Substitutions in a minibinder against an SMP-30/Gluconolactonase/LRE-like protein

The target is an SMP-30/Gluconolactonase/LRE-like region domain-containing protein from leotiomyceta.

Target sequence: MKTYTVSEPFLDVRCELAEGLYWEASEGENHLRFVDIVKQDVYRVDLARGPEALTKRSLDTSISVTADIADSKDAFIFGGKRGIGIASKLESEKYHRYVKGFWEGDDDADAKYHSMRANDGAVDSQGRFWVGVVNDPLVTEFAPVGALFRYDLDGSLHRVLDSVTIPNGLSWSLDDRTMYFTDSPTRCIYAFDFAAESGTVSNRRVFFQVPEGEGVPDGHAQDILGNLWVALWGGWKVVGISPTGEVFAEIKLPIRCPTVTGEDLYVGSEADPELHKYPDSARYQGAIFRCPIGIRGRKPNLARVKVNMP

Starting binder: SEISKLGLTFEQKRRLLFFRMKEYAVLQYEAANATGENAEEAERKYERARELFRELLAEYRAENAARQ

Predicted complex (target, then binder):
């Protein structure tokens, strides 16, 4: 098993809840985008220019996960507090708007819009945007009432899974026949059979279970060999897991609560509330780390959605 | 309460609330699924975490409301 150790941050950002790390890898771009869900900020950094090129935009809504759009280089799609939305990438024209609510038509929609929000997500090979929805910790406690939604090319929104507590990492195998999906409190990454043409899943099984005492799986990224690089929240590390479910690598971190994305593995962090026990965590709190693992990351799929730009 | 003895700022309470909430969700799942000789301990851990979380949540909500 190969062990990496990362001791210095790439970006010294003081996020409260840094999430939704996204690699903008389209032709002519090489940026890292991420959000602070609590502060309602979106960050972007040109990776060729480095930390001094970091920009921030403040919004009036929380955004948890984002993806680039196949037919537009000027906007991105997001999962946020209320549903699916579109936001500008342009510095010269700043806008955002929701295009589909998670709870449209539900009898208790107002309560759900108040109590819930997006968490993690990803775009599948056909350009559908999948978003996990969780009880918003600013409002209420986590409970197994969340869901995994799929936003299709025709603008329809489908609830694919229910009874999820903290939906997190989501990806598809290289052969596109398996969907990997994390519900963090179960300590499991699940695998499903995936029918790419229809966007349907079946045959849920445990792909990997994090050993007790090693944290819980949060987000993950894939490399071009199909390995999953999984952040272990509360476990001080990211683990590399082969397509057969075997741990072959670990990245030891000076932070307790990592998140991950990107071509060169970028690891985010959230604020550590127990600084009296872990005073060194104050130095790294909310930072972004980089680990060159020697294997290129998979480029994210682009969302294929109809966008009526303002 | 034990939480108020820490002298936390509003932001520190919010961070602790998020951390405790995730711990609580893990322990809740483990208590619901524990079998045999581990079931009693899992339930005890869950109930203690629930108590601490709810105390913190009550303090956070009260302070948040006062700031409105």
């Amino acid at each position: 098993m190969k062990t990496y150790t990362v001791s210095e941050p790439f970006l010294d950002v003081r996020c409260e809840l840094a999430e939704g790390l996204y690699w903008e890898a389209s032709e002519g771009e090489n940026h890292l985008r991420f959000v602070d869900i609590v502060k309602q900020d979106v960050y972007r950094v040109d990776l060729a220019r480095g930390p001094e090129a970091l920009t921030k935009r403040s919004l009036d809504t929380s955004i948890s996960v984002t993806a680039d759009i196949a037919d537009s280089k000027d906007a991105f799609i997001f999962g946020g507090k209320r549903g699916i939305g579109i936001a500008s990438k342009l510095e010269s024209e700043k806008y955002h708007r929701y295009v589909k609510g998670f709870w449209e038509g539900d009898d208790d929609a107002d309560a759900k819009y108040h109590s819930m929000r997006a968490n993690d997500g990803a775009v599948d090979s056909q350009g559908r945007f999948w978003v996990g929805v969780v009880n918003d910790p600013l409002v209420t406690e986590f409970a197994p009432v969340g869901a995994l939604f799929r936003y299709d090319l025709d603008g329809s929104l489908h609830r694919v899974l229910d009874s999820v507590t903290i939906p997190n990492g989501l990806s598809w195998s290289l052969d596109d026949r398996t969907m990997y999906f994390t519900d963090s409190p179960t300590r499991c990454i699940y695998a499903f059979d995936f029918a790419a043409e229809s966007g349907t899943v079946s045959n849920r099984r445990v792909f990997f279970q994090v050993p007790e005492g090693e944290g819980v799986p949060d987000g993950h990224a894939q490399d071009i060999l199909g390995n999953l690089w999984v952040a272990l929240w509360g476990g001080w590390k990211v683990v590399g897991i082969s397509p057969t479910g075997e741990v072959f690598a670990e990245i030891k971190l000076p932070i307790r609560c990592p998140t991950v994305t990107g071509e060169d593995l970028y690891v985010g962090s959230e604020a550590d509330p127990e600084l009296h026990k872990y005073p060194d965590s104050a130095r790294y709190q909310g930072a972004i780390f980089r680990c060159p693992i020697g294997i290129r990351g998979r480029k994210p799929n682009l969302a294929r959605v109809k966008v009526n730009m303002p | 309460s034990e939480i108020s003895k820490l002298g936390l700022t509003f932001e520190q309470k919010r961070r602790l609330l998020f951390f405790r909430m995730k711990e609580y969700a893990v322990l809740q799942y483990e208590a619901a699924n524990a079998t045999g000789e581990n079931a009693e301990e899992a339930e005890r851990k869950y109930e203690r975490a629930r108590e601490l979380f709810r105390e913190l949540l009550a303090e956070y909500r009260a302070e948040n409301a006062a700031r409105q």

All structures and changes in binding described here are computed predictions, and none has been checked by measurement.

Step 1. Is binding to the target diminished when the binder's Arg14 is changed to Asn? Prediction: Yes, diminished. From the binder's second helix, Arg14 forms a salt bridge with target Glu16 and rests against target Val38 and Leu138. The variant cannot be placed on the target with confidence, so its contacts are unknown. Short, neutral asparagine probably lacks the reach and charge this site needs.

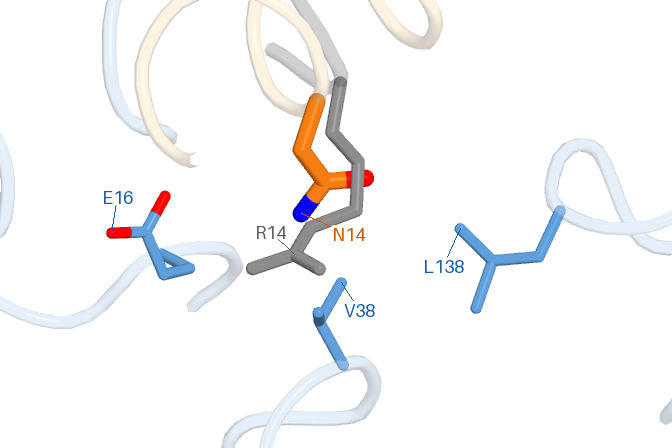
Arg14 to Asn beside target Glu16, Val38 and Leu138, with the old side chain gray, the new one orange and target residues blue. Throughout, dashed lines are the polar contacts of just the one model drawn; only those that persist from model to model count as bonds in the text.

Step 2. With Leu16 to Arg, Ala25 to Ile and Phe53 to Tyr, does the binder hold the target more tightly or more loosely than the running best? Prediction: More loosely. The original residues touch target Pro273, the Phe142 and Pro185 pair, and Glu141, respectively. No reliable complex emerges for the variant. Isoleucine may crowd a space suited to alanine, but the three effects cannot be separated.

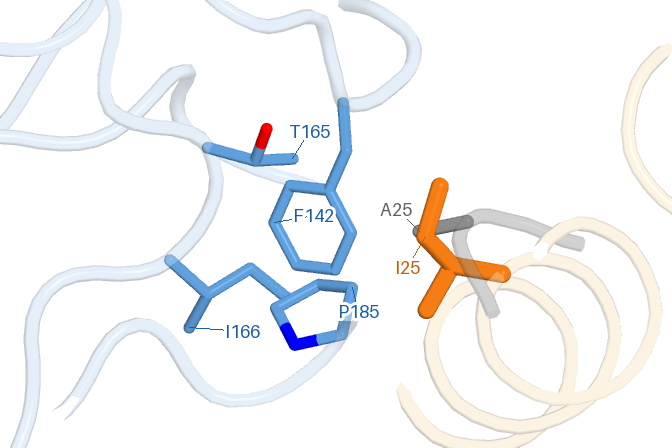
Ala25 to Ile, with target Phe142, Thr165, Ile166 and Pro185.

Step 3. In which direction does Phe53 to Lys shift affinity? Prediction: Neither; affinity is likely about unchanged. Phe53, in the binder's third helix, lies against target Glu141. Lysine keeps that contact and adds a salt bridge, which may make up for losing the ring. The starting design remains the running best.

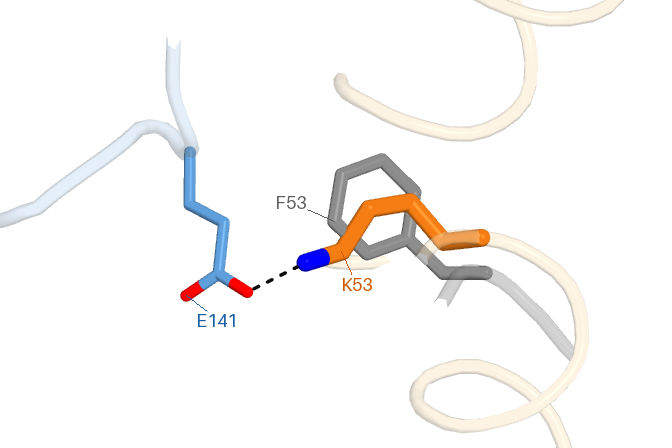
Phe53 to Lys, next to target Glu141.

Step 4. With Met21 to Gln and Leu27 to Lys, does the binder still hold onto the target as well as before? Prediction: Yes, about as well. Gln21 keeps methionine's contacts with target Pro137 and Phe142 but gives up Thr140 and Glu141. Binder position 27 makes no lasting contact either way. A polar side chain seems tolerable at 21, though neither substitution is kept.

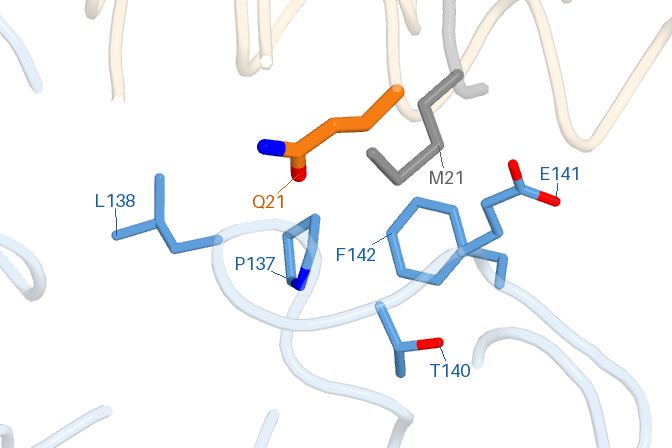
Met21 to Gln, with target Pro137, Leu138, Thr140, Glu141 and Phe142.

Step 5. Would Lys22 to Gln make the binder better? Prediction: Probably, yes, and by a large margin. Lys22, in the second helix, sits against target Phe142 and Trp233 and forms salt bridges with target Asp218 and Glu270. Of these, glutamine keeps only Trp233, while new contacts appear elsewhere, including binder Leu17 with target Leu138. The contacts do not readily explain such a gain. Perhaps burying lysine's charge near aromatic rings costs more than its salt bridges repay. Gln22 joins the running best.

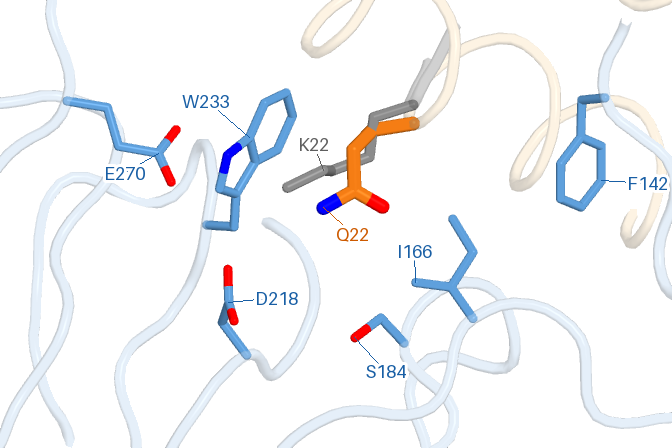
Lys22 to Gln, with target Phe142, Asp218, Trp233 and Glu270.

Step 6. Do Phe18 to Tyr, Gln22 to Lys and Tyr60 to Phe make this a better binder? Prediction: No, a far worse one. Tyr18 keeps target Pro137 but trades target Val38 and Leu138 for Leu17 and Phe142. Lys22 recovers its salt bridges, and Phe60, in the third helix, loses tyrosine's contact with target Leu138. Undoing step 5 plausibly explains much of the drop, although the other substitutions may contribute.

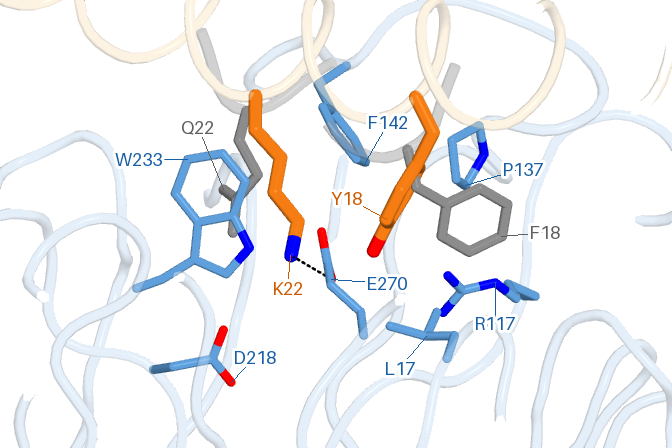
Phe18 to Tyr and Gln22 to Lys, with target Leu17, Pro137, Phe142, Asp218, Trp233 and Glu270.

Step 7. Is binding diminished by Ala25 to Gly, Leu57 to His and Tyr60 to Phe? Prediction: Yes, greatly. In the running best, Ala25 nestles against target Phe142, Ile166 and Pro185, while Leu57 meets target Thr140 and Tyr60 meets target Leu138. The variant's position on the target is uncertain. Glycine removes a methyl group and tends to weaken helices, histidine is more polar than leucine, and phenylalanine lacks tyrosine's hydroxyl; any of these could matter.

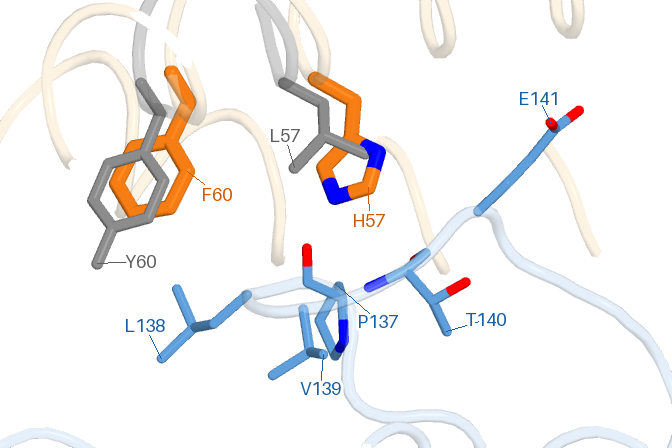
Leu57 to His and Tyr60 to Phe, beside the target stretch from Pro137 to Glu141.

Step 8. Does the Leu16 to Ser variant bind more tightly or more loosely than the running best? Prediction: Much more loosely. Binder Leu16 covers target Pro273 and Glu274. Serine still touches both and adds a hydrogen bond to Glu274, while binder Arg15 loses target Leu17. The likely lesson is that an exposed hydrogen bond cannot replace leucine's nonpolar bulk over a proline ring.

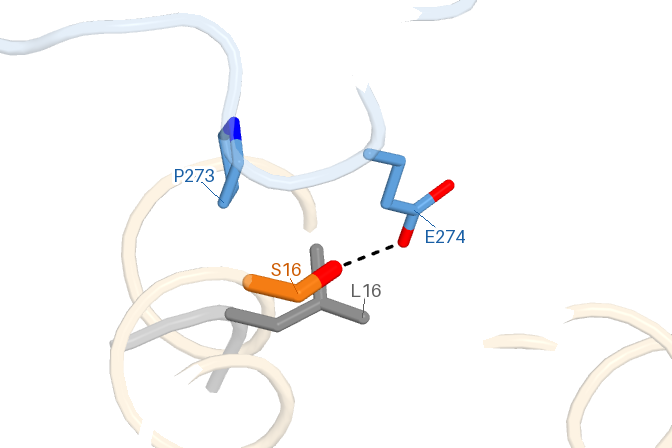
Leu16 to Ser, with target Pro273 and Glu274.

Step 9. Which way do Arg15 to Thr and Met21 to Gln shift affinity? Prediction: Upward; affinity likely rises. Arg15 has a salt bridge to target Glu270 and a hydrogen bond to the backbone of target Ala271. Threonine gives these up, stays against target Pro273 and hydrogen-bonds to target Glu16. Gln21 retains target Pro137 and Phe142 and adds a hydrogen bond to the backbone of target Asn135. Binder Glu23 also gains a salt bridge with target Arg256. The new polar contacts may fit better, but neither substitution is tested alone. Both enter the running best.

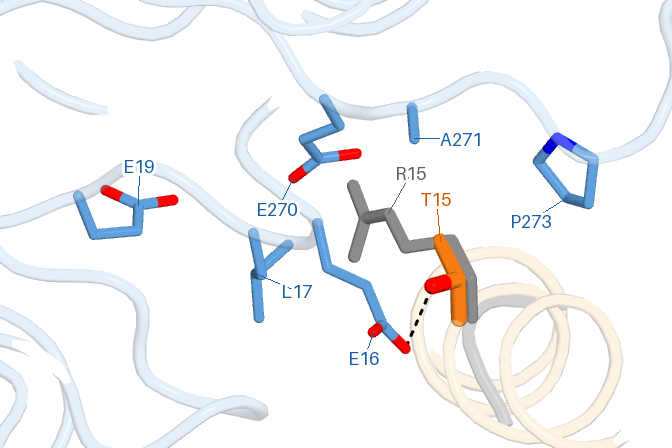
Arg15 to Thr, with target Glu16, Leu17, Glu270, Ala271 and Pro273.

Step 10. Does the Val26 to Ile variant still hold onto the target as well as before? Prediction: Yes, about as well. Valine touches target Pro185, and the longer isoleucine also reaches target Val216 and Trp233. Meanwhile binder Gln22 loses target Val216, and binder Arg50 loses its salt bridge to target Glu141. Gains and losses may cancel, and valine stays in the running best.

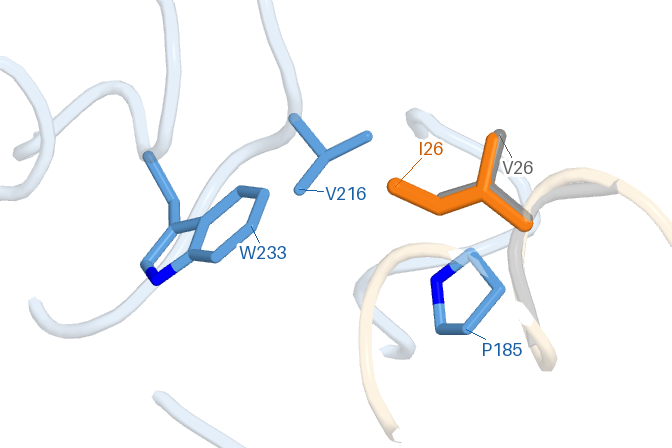
Val26 to Ile, with target Pro185, Val216 and Trp233.

Step 11. Would Tyr60 to Met make the binder better? Prediction: Probably not; it looks far worse. Tyr60 leans on target Leu138, and with methionine no dependable binding arrangement is found. Phenylalanine here also features in the large losses of steps 6 and 7, so tyrosine's ring and hydroxyl may both matter. Only the methionine is tested alone.

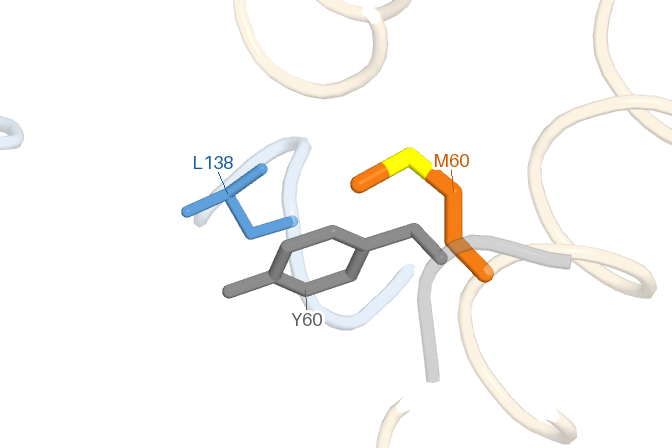
Tyr60 to Met, beside target Leu138.

Step 12. Do Phe18 to Tyr and Glu40 to Ala make this a better binder? Prediction: No, it is about the same. Tyr18 preserves phenylalanine's contacts with target Leu17, Val38, Arg117, Pro137 and Leu138, and adds target Ile37. Binder position 40 has no steady partner on the target either way. The site appears to accept either ring, suggesting that Tyr18 is not the main cause of the drop in step 6. Neither substitution is carried forward.

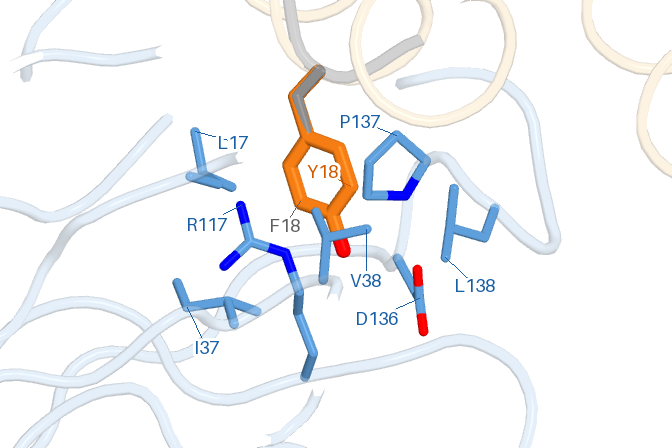
Phe18 to Tyr, with target Leu17, Ile37, Val38, Arg117, Pro137 and Leu138.

Step 13. Is binding diminished by Arg20 to Leu and Ala25 to Val? Prediction: Yes, sharply. Neither residue at binder position 20 consistently touches the target. Val25 keeps target Phe142, Ile166 and Pro185 and adds Trp233, but binder Leu16 loses target Glu274, and binder Leu17 loses target Pro137 and Leu138. The branched side chain may wedge the helix away. That would fit step 2, although position 25 never changes alone.

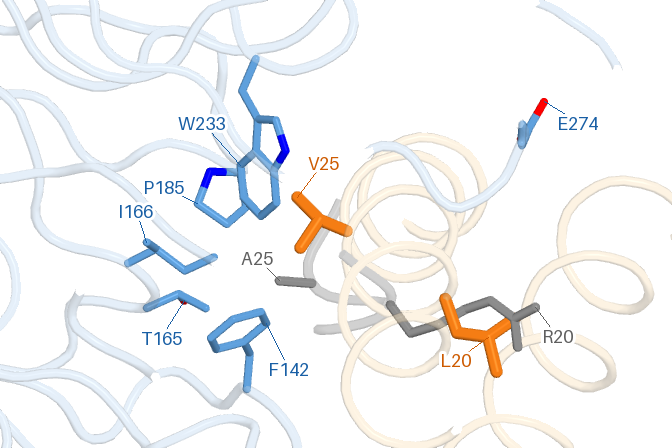
Ala25 to Val and Arg20 to Leu, with target Phe142, Ile166, Pro185, Trp233 and Glu274.

Step 14. With Arg20 to Trp, Val26 to Ile and Arg61 to Lys, is the target bound more tightly or more loosely? Prediction: More tightly than by the running best. Trp20 only grazes target Glu274, and Ile26 adds target Val216 to its Pro185 contact. In the third helix, Arg61 merely brushes target Leu138 and Val139, whereas lysine settles against Val139 and hydrogen-bonds to its backbone. Ile26 alone makes little difference in step 10, so the gain probably involves the other substitutions or the combination. All three are kept.

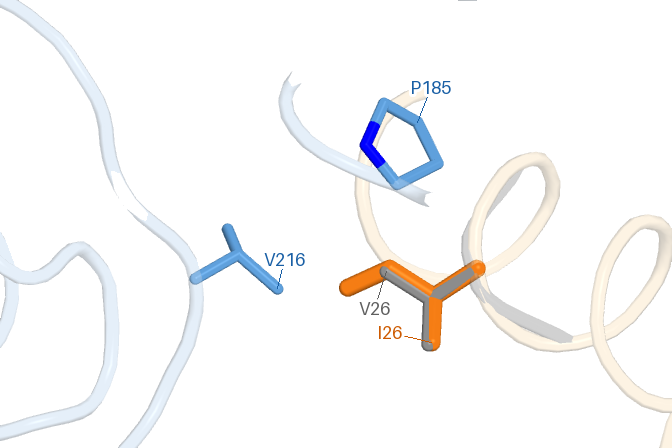
Val26 to Ile, with target Pro185 and Val216.

Step 15. In which direction do Gln21 to Met and Ile26 to Val shift affinity? Prediction: Downward; affinity likely drops. Methionine touches target Asn135, Pro137 and Phe142 but cannot make glutamine's hydrogen bond to the Asn135 backbone. Valine keeps target Pro185 and loses Val216. Either loss, or both together, could explain the decline, so Gln21 and Ile26 stay.

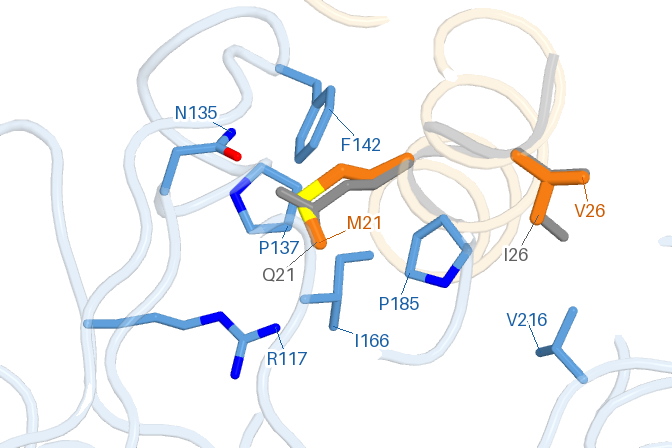
Gln21 to Met and Ile26 to Val, with target Asn135, Pro137, Phe142, Pro185 and Val216.

Step 16. Does the Phe53 to Asp variant still hold onto the target as well as before? Prediction: No, it holds on far less well. Phe53 lies against target Pro137 and Glu141. Aspartate loses that packing and brings a negative charge close to Glu141, while binder Gln21 shifts its hydrogen bonding from the target backbone at Asn135 to Pro137 and Thr140. Since lysine is tolerated here in step 3, charge repulsion is a likely cause, perhaps compounded by the shorter side chain.

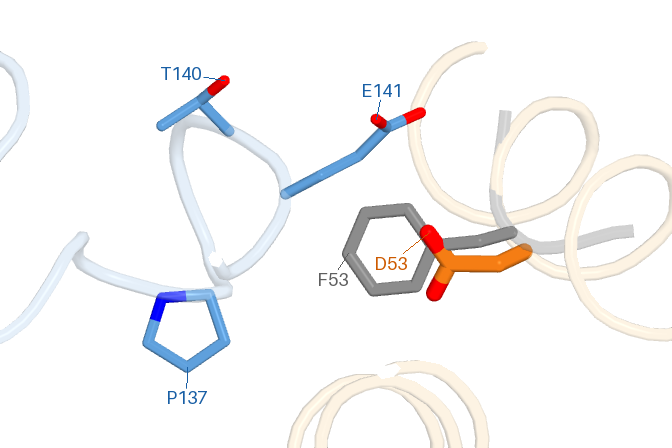
Phe53 to Asp, with target Pro137, Thr140 and Glu141.

The best design overall comes from step 14 and is predicted to bind far better than the start. It carries Arg15 to Thr, Arg20 to Trp, Met21 to Gln, Lys22 to Gln, Val26 to Ile and Arg61 to Lys.

Final binder: SEISKLGLTFEQKRTLLFFWQQEYAILQYEAANATGENAEEAERKYERARELFRELLAEYKAENAARQ

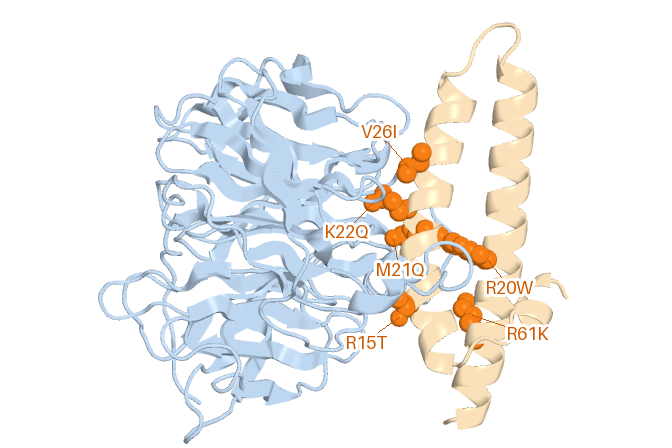
The final complex, with the target pale blue, the binder pale orange and side chains that differ from the start as orange spheres.

What does this target want from a binder? Along the binder's second helix, the predictions favor a long, positive Arg14 for target Glu16, a nonpolar Leu16 over target Pro273, and an aromatic ring at 18 near target Val38 and Leu138. Phe19, never varied, spreads across target Trp233, Arg256 and Pro273. Neutral Gln22 is strongly favored over lysine, and Ala25 appears to be the right size beside target Phe142 and Pro185. Thr15, Trp20, Gln21, Ile26 and Lys61 are favored only in combinations.

On the third helix, the predictions favor Tyr60 against target Leu138 and either phenylalanine or lysine at 53, near target Glu141, which also pairs with binder Arg50 and Arg54. They argue against an acid at 53, small polar residues at 14 or 16, replacing Tyr60 and, less certainly, resizing Ala25. An added salt bridge or hydrogen bond does not by itself ensure better predicted binding.